# Nanobody substitutions against a nucleotidyltransferase domain-containing protein

The target was a bacterial nucleotidyltransferase domain-containing protein.

Target sequence: MAHGIQPGDIRYIINTLAKFPEVEKASIFGSRALGNFKKGSDIDLALHGDKVNFTTIAHVKDLLQEDSPMPYLFDVVDYTHCQSEELKNHIDQFGQTIYTK

Starting nanobody, numbered sequentially: EVQLQASGGGLVQAGGSLRLSCAASGRTEDLLPMAWFRQAPGKEREFVTAISLIVGTTSYTDSVKGRFTISRDNAKNTVYLEMNSLKPEDTAVYYCATTEVFDWDRLGDPGFYEYWGQGTQVTVSS

Predicted starting complex, target first:
Amino acid sequence: MAHGIQPGDIRYIINTLAKFPEVEKASIFGSRALGNFKKGSDIDLALHGDKVNFTTIAHVKDLLQEDSPMPYLFDVVDYTHCQSEELKNHIDQFGQTIYTK
Amino acid sequence: EVQLQASGGGLVQAGGSLRLSCAASGRTEDLLPMAWFRQAPGKEREFVTAISLIVGTTSYTDSVKGRFTISRDNAKNTVYLEMNSLKPEDTAVYYCATTEVFDWDRLGDPGFYEYWGQGTQVTVSS
Repeated sequence: MAHGIQPGDIRYIINTLAKFPEVEKASIFGSRALGNFKKGSDIDLALHGDKVNFTTIAHVKDLLQEDSPMPYLFDVVDYTHCQSEELKNHIDQFGQTIYTK
Repeated sequence: EVQLQASGGGLVQAGGSLRLSCAASGRTEDLLPMAWFRQAPGKEREFVTAISLIVGTTSYTDSVKGRFTISRDNAKNTVYLEMNSLKPEDTAVYYCATTEVFDWDRLGDPGFYEYWGQGTQVTVSS
């Protein structure tokens, strides 16, 4: 399994992302993307899309964390409009693409 | 365990068409992508196309774009490859493959896939 996430949970994440037409691509990054599952693990999602905005980010996080049966803490970031070159380079280097529209 | 059965190969003249099928059986509920690879004599197995079993998004190698179409029927646990405008260079054994892991950047890596069918021969004569 990529990132140590169960296939059923990956399917849930992908089905959730598919509800947002502005999301064109999504990647998992951070400790899960490195295949190194550290204590207190979170799933870090990077969303790509010209029309992704802060409302998209908040809504996706809410659906995956608060309104789902999954046990993970989610962090969701907007890759496309991110101003941090350091974060974008990290996602480019270590991110694993789980969803493409 | 998952078993894949590829079928539909045969002999066809250049410009012709074939439809391949890959039927999955066993513990299929956790499968995420389905892919077709092909291997010509003396060559390494190469990626042809893949489809997400979840949302239906597809990916194709450049040499088959516009000629090949992958599709799925999740109710039947089956994926199809419609091959049109076939060329002699399409001659190969075609394999289907799948896995319980999803990474779009690794679809072209044969080592990414856990389960493989035995393949079906496609021969395109000039």

All structures and effects came from comparing computed models of the complex, and none was measured.

## T to S at position 57, F to Y at position 102, D to Y at position 105

For the binder carrying these substitutions, predicted association was disfavored relative to the starting design. In CDR2, T57 had hydrogen-bonded to the backbone of target T100. In CDR3, F102 had rested on target I14 and D105 had hydrogen-bonded to target T97. The candidate could not be placed reliably, leaving the cause unresolved.

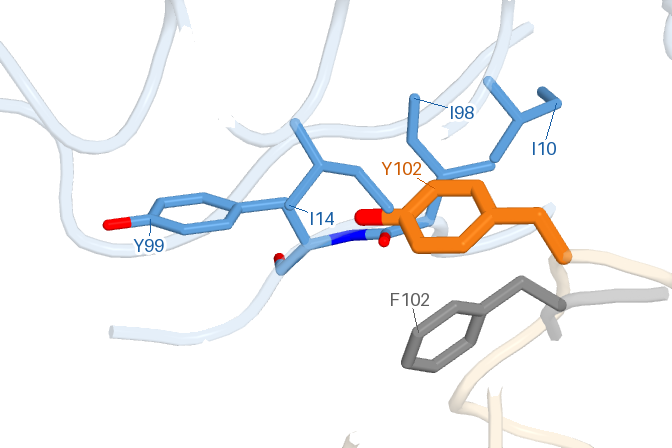
F to Y at position 102 is overlaid on the earlier pose near target I10, I14 and I98, with the old side chain gray, the new orange and the target blue. The close-ups each come from a single predicted structure, whose polar contacts are dashed; only those that persist from model to model count as bonds in the text.

## L to F at position 32, I to V at position 54, F to I at position 102

This combination was predicted to enhance affinity and became the running best. In CDR1, L32 had touched target I10, whereas F32 also reached I14. The smaller V54 in CDR2 kept its contacts with target R11 and I14. Binder position 102 traded target I14 for I10 and I98, and its backbone gained a hydrogen bond to target Q96. The new side chains may have shared the hydrophobic surface better, though none was tested alone.

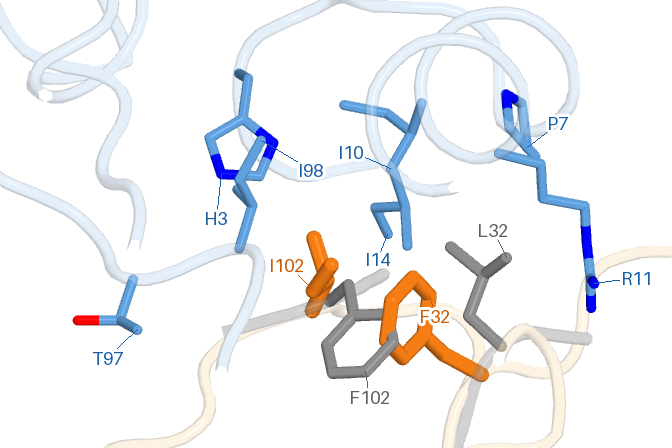
F to I at position 102 and L to F at position 32 appear with target I10, I14 and I98.

## F to I at position 32, V to I at position 55, D to H at position 105

With these substitutions made, the binder was expected to bind far worse. They removed the ring lying on target I10 and I14, enlarged a CDR2 side chain against target I14 and Y99, and replaced a hydrogen-bond partner of target T97. No dependable pose emerged to show which mattered.

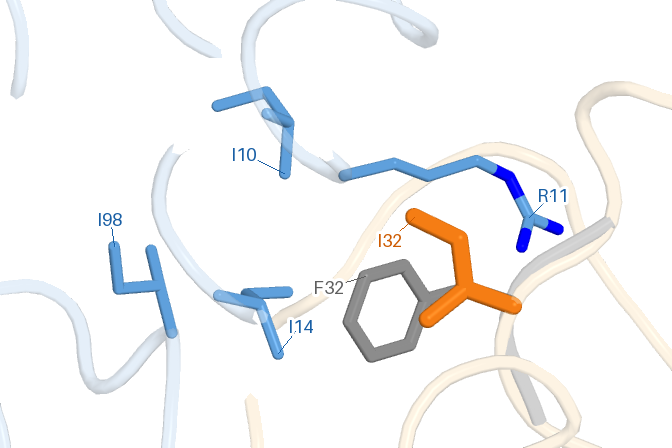
F to I at position 32 is overlaid on the earlier pose near target I10, R11 and I14.

## S to Q at position 52, D to N at position 103

This pair seemed favorable to predicted binding and was carried forward. CDR2 position 52 had no lasting target contact before or after. In CDR3, D103 had rested against target Q96, while the neutral N103 only grazed Q96 and T97. Binder I102 also lost its backbone hydrogen bond, so the contacts did not explain the gain.

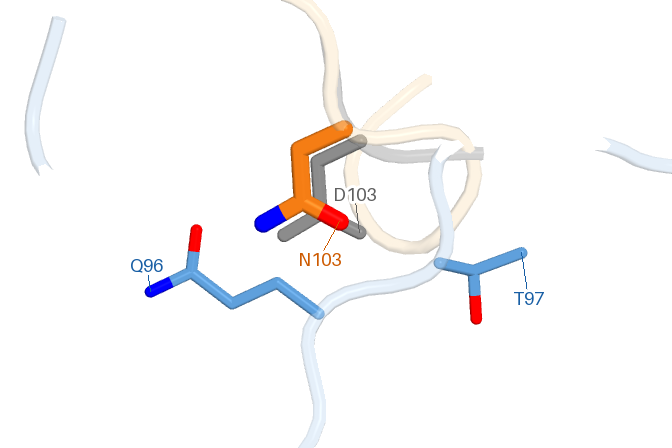
D to N at position 103 appears beside target Q96 and T97.

## P to F at position 33

Next came P to F at position 33, which improved modelled binding and was kept. Neither residue made steady target contact from this CDR1 site, but binder W104 picked up packing against target I98 and Y99. Replacing a rigid proline may have let the loops settle differently.

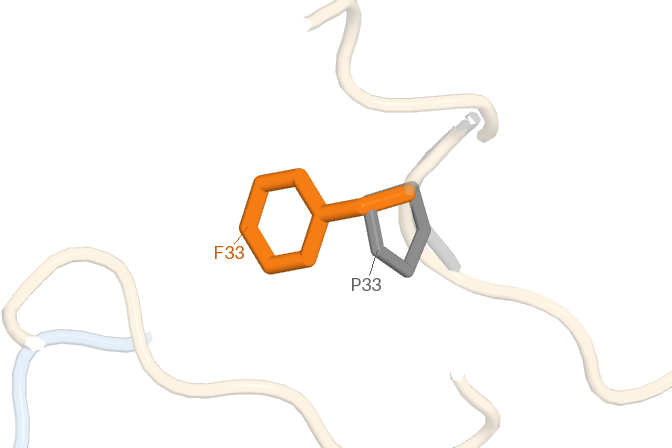
P to F at position 33 is shown with no target residue close enough to draw.

## W to Y at position 104, D to G at position 105

For the binder carrying this CDR3 pair, predicted association was strongly disfavored relative to the running best. W104 had shared a backbone-to-backbone hydrogen bond with target T97 and covered the strand from T97 to T100. Binder D105 had hydrogen-bonded to both the backbone and side chain of target T97. The candidate had no trustworthy pose, plausibly because tyrosine covers less surface and glycine offers no side chain.

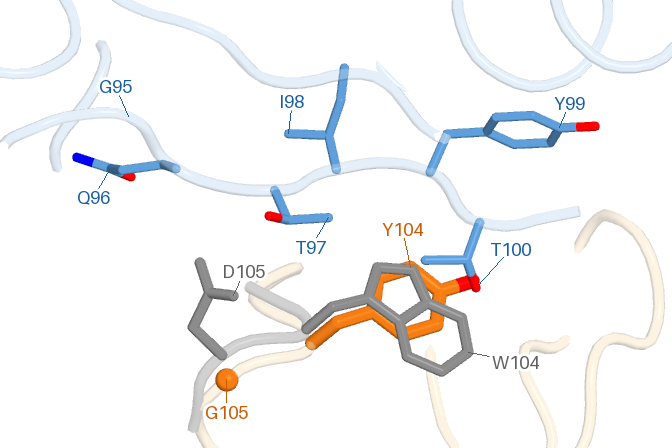
W to Y at position 104 and D to G at position 105 appear along target G95 to T100.

## V to K at position 55

V to K at position 55, compared with the running best, was predicted to reduce affinity greatly. V55 had made a nonpolar contact with I14 on the target helix, and the lysine candidate could not be positioned with confidence. A long, charged side chain probably suited this hydrophobic spot poorly.

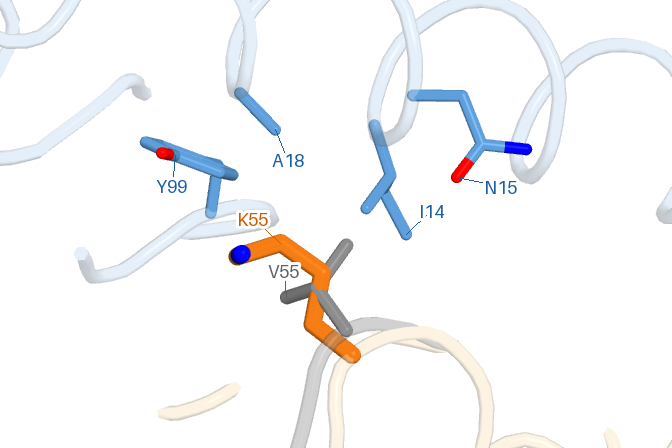
V to K at position 55 appears near target I14, A18 and Y99.

## T to D at position 57

With T to D at position 57, the binder was expected to bind much worse. T57 had hydrogen-bonded to the backbone of target T100 and lain against T100 and K101. Aspartate lacks threonine's donor hydroxyl and methyl group, which may explain why no reliable complex emerged despite the nearby target lysine.

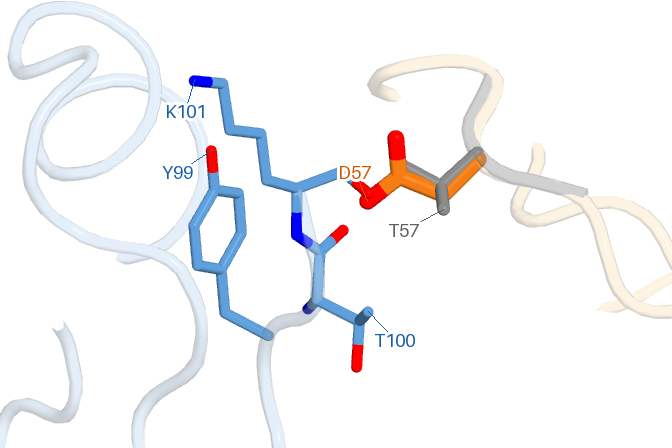
T to D at position 57 is overlaid on the earlier pose beside target Y99, T100 and K101.

## T to Q at position 57, N to L at position 103, W to E at position 104

Placed in the running best, these substitutions seemed highly unfavorable to predicted binding. Binder N103 had only brushed the target, but T57 and W104 had both held its strand. The new pose was uncertain. Exchanging a broad aromatic ring for a charge was a likely cost, though it was not isolated.

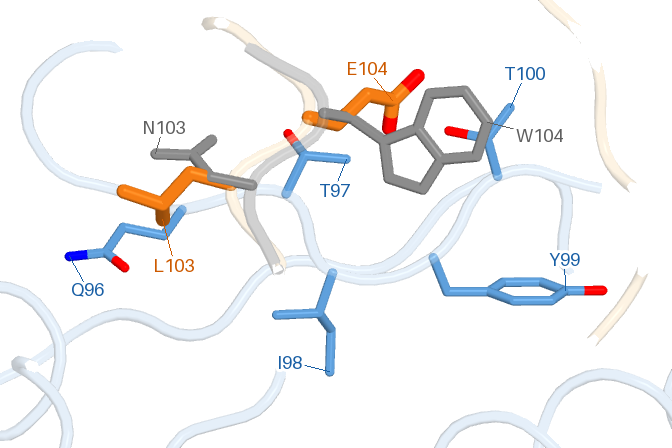
W to E at position 104 and N to L at position 103 are overlaid on the earlier pose along target Q96 to T100.

## V to F at position 54, N to P at position 103

The next candidate carried F54 and P103, which sharply worsened modelled binding. Binder V54 had fitted against target R11 and I14, where phenylalanine may have been too bulky. Proline could also have distorted the binder backbone beside W104. Without a credible pose, both explanations stayed open.

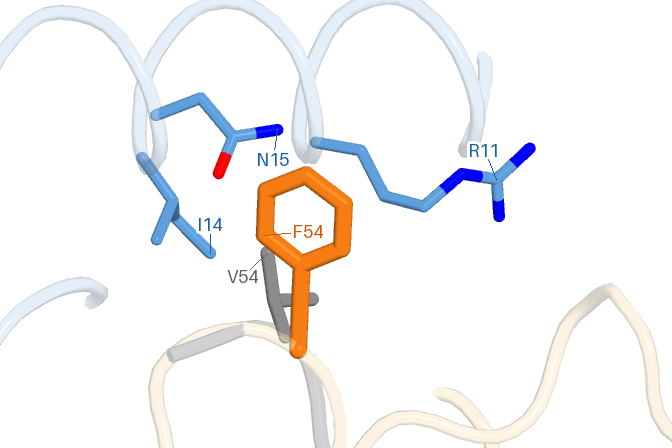
V to F at position 54 is overlaid on the earlier pose near target R11, I14 and N15.

## F to Y at position 32, V to S at position 55

For the binder carrying Y32 and S55, computed association was heavily disfavored. In the running best, F32 lay against target P7, I10, R11 and I14, and V55 also touched I14. Both substitutions brought hydroxyls into largely nonpolar contacts, perhaps explaining the lack of a settled pose.

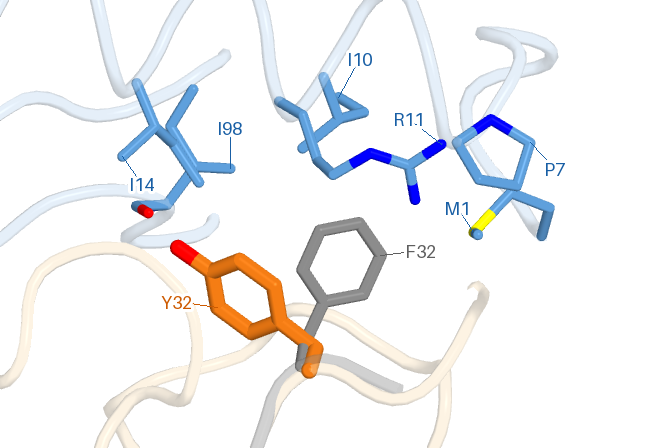
F to Y at position 32 is overlaid on the earlier pose among target P7, I10, R11 and I14.

## D to S at position 30, D to T at position 105

This pair was predicted to reduce affinity greatly. In CDR1, D30 had touched target P7 and formed a salt bridge with R11, while binder D105 had hydrogen-bonded to target T97. The candidate's placement was unreliable, and short neutral hydroxyls may have been poor replacements for one or both carboxylates.

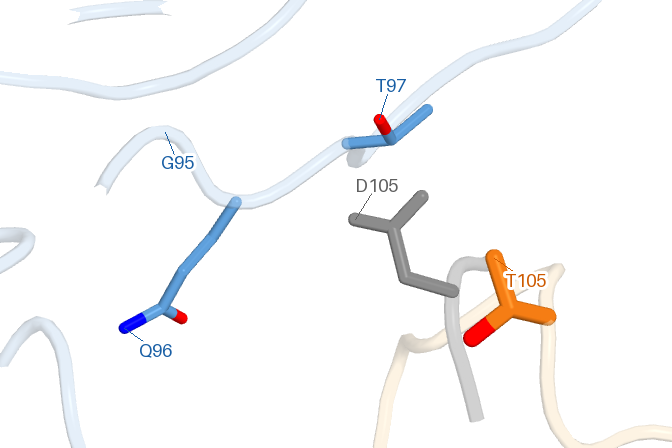
D to T at position 105 appears beside target G95, Q96 and T97.

## D to E at position 30

With D to E at position 30, the binder was expected to bind worse. E30 still touched target P7 but lost the salt bridge to target R11. Since the charge was unchanged, the extra methylene probably moved the carboxylate out of position.

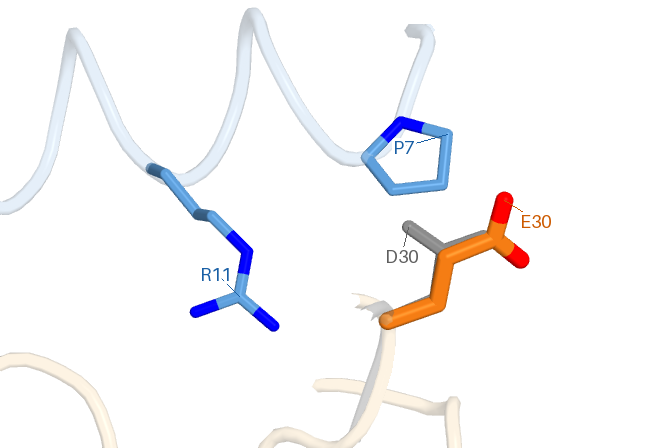
D to E at position 30 appears with target P7 and R11.

## D to P at position 30, F to D at position 32

These CDR1 substitutions seemed very unfavorable to predicted binding. Proline removed the charge that had paired with target R11, and aspartate replaced the ring covering target P7, I10, R11 and I14. Either loss could have accounted for the absence of a convincing pose.

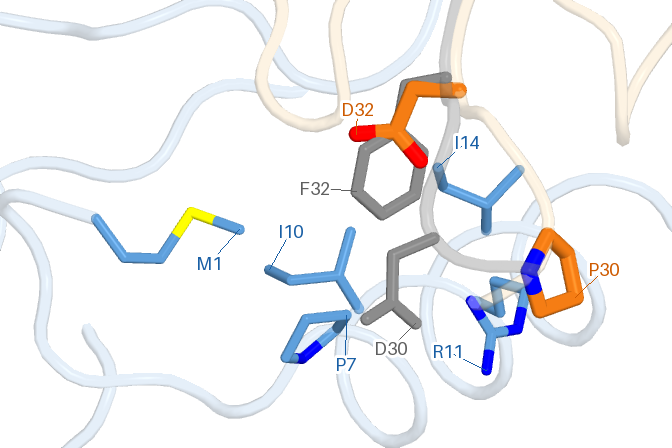
F to D at position 32 and D to P at position 30 are overlaid on the earlier pose near target P7, I10 and R11.

## F to R at position 32

Next came F to R at position 32, which greatly worsened modelled binding. No reliable pose replaced the phenylalanine's packing on the target helix. Arginine likely clashed chemically with the hydrophobic target I10 and I14, and may have been repelled by target R11.

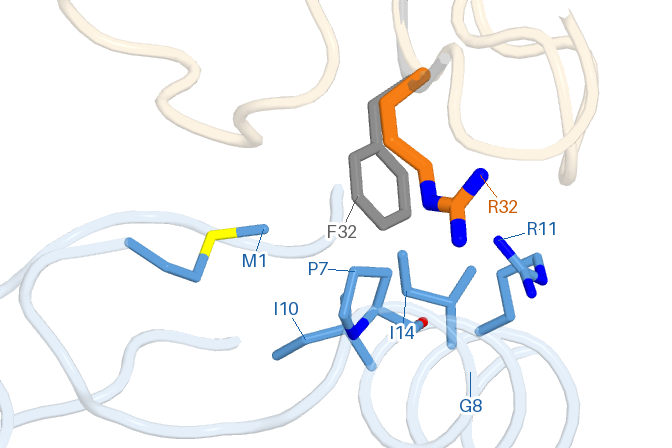
F to R at position 32 is overlaid on the earlier pose near target I10, R11 and I14.

## V to G at position 101, E to Q at position 114

For the binder carrying this CDR3 pair, predicted association was strongly favored, making it the running best. Neither position held a steady target contact just before or after the change. Binder I102 exchanged target I14 for H3, and binder N103 settled against target Q96. Glycine's flexibility or the removal of a negative charge may have helped the loop adjust, but the two were not separated.

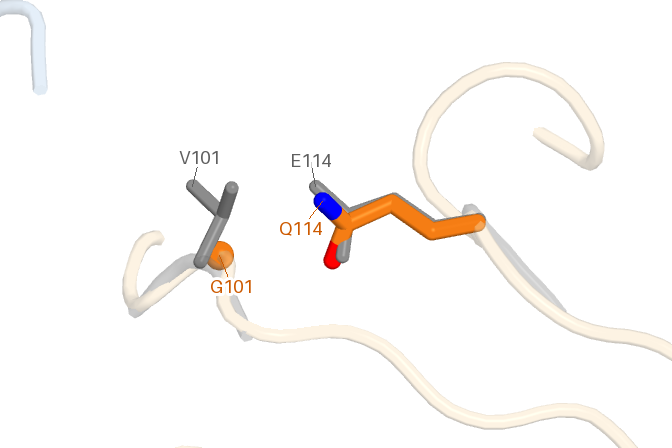
V to G at position 101 and E to Q at position 114 are shown with no target residue close enough to draw.

## V to E at position 54, I to N at position 102, D to H at position 105

Compared with the running best, this set was predicted to reduce affinity severely. Binder V54 had contacted target R11 and I14, and binder I102 had contacted target H3, I10 and I98. Making both polar probably undermined that packing, while histidine may have disrupted the hydrogen bonds to target T97. The pose remained unresolved.

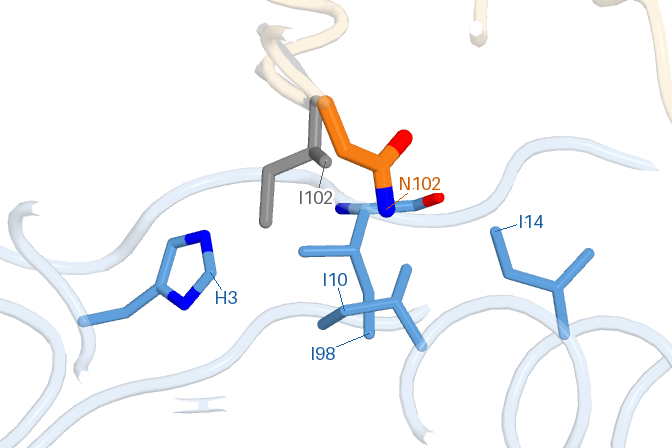
I to N at position 102 is overlaid on the earlier pose among target H3, I10, I14 and I98.

## The final design and what the predictions favored

The overall best combined F32, F33, Q52, V54, G101, I102, N103 and Q114. It had a confidently modelled interface and was predicted to bind far better than the start.

Final sequence: EVQLQASGGGLVQAGGSLRLSCAASGRTEDLFFMAWFRQAPGKEREFVTAIQLVVGTTSYTDSVKGRFTISRDNAKNTVYLEMNSLKPEDTAVYYCATTEGINWDRLGDPGFYQYWGQGTQVTVSS

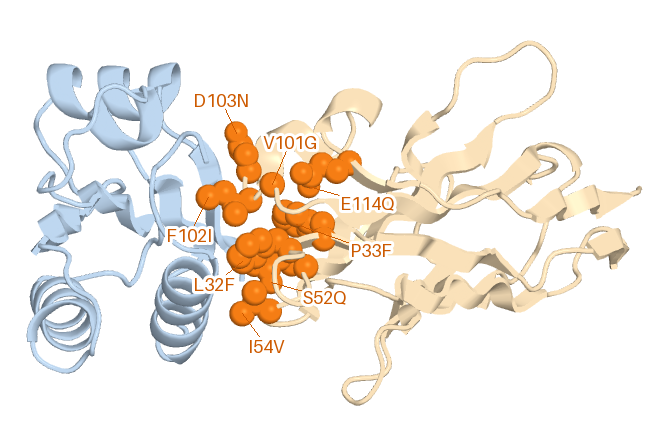
The final complex shows the target in pale blue and the binder in pale orange, with side chains that differ from the start as orange spheres.

Around the target helix, the predictions favored nonpolar binder residues: phenylalanine at 32, compact valines at 54 and 55, and isoleucine at 102. Target R11 was held by the backbone of binder E29 and by a salt bridge from binder D30, where aspartate outperformed glutamate. Along the target strand, they favored retaining the binder's T57 hydroxyl, W104 ring and D105 carboxylate. Further gains came from loop positions without steady target contact, namely F33 and the G101 and Q114 pair.

The clearest things to avoid, each predicted from a single substitution, were arginine at 32, lysine at 55 and aspartate at 57. Candidates that added polarity to the hydrophobic contacts in other ways, enlarged position 54, or replaced W104 or D105 were also disfavored, although that evidence came only from combined substitutions.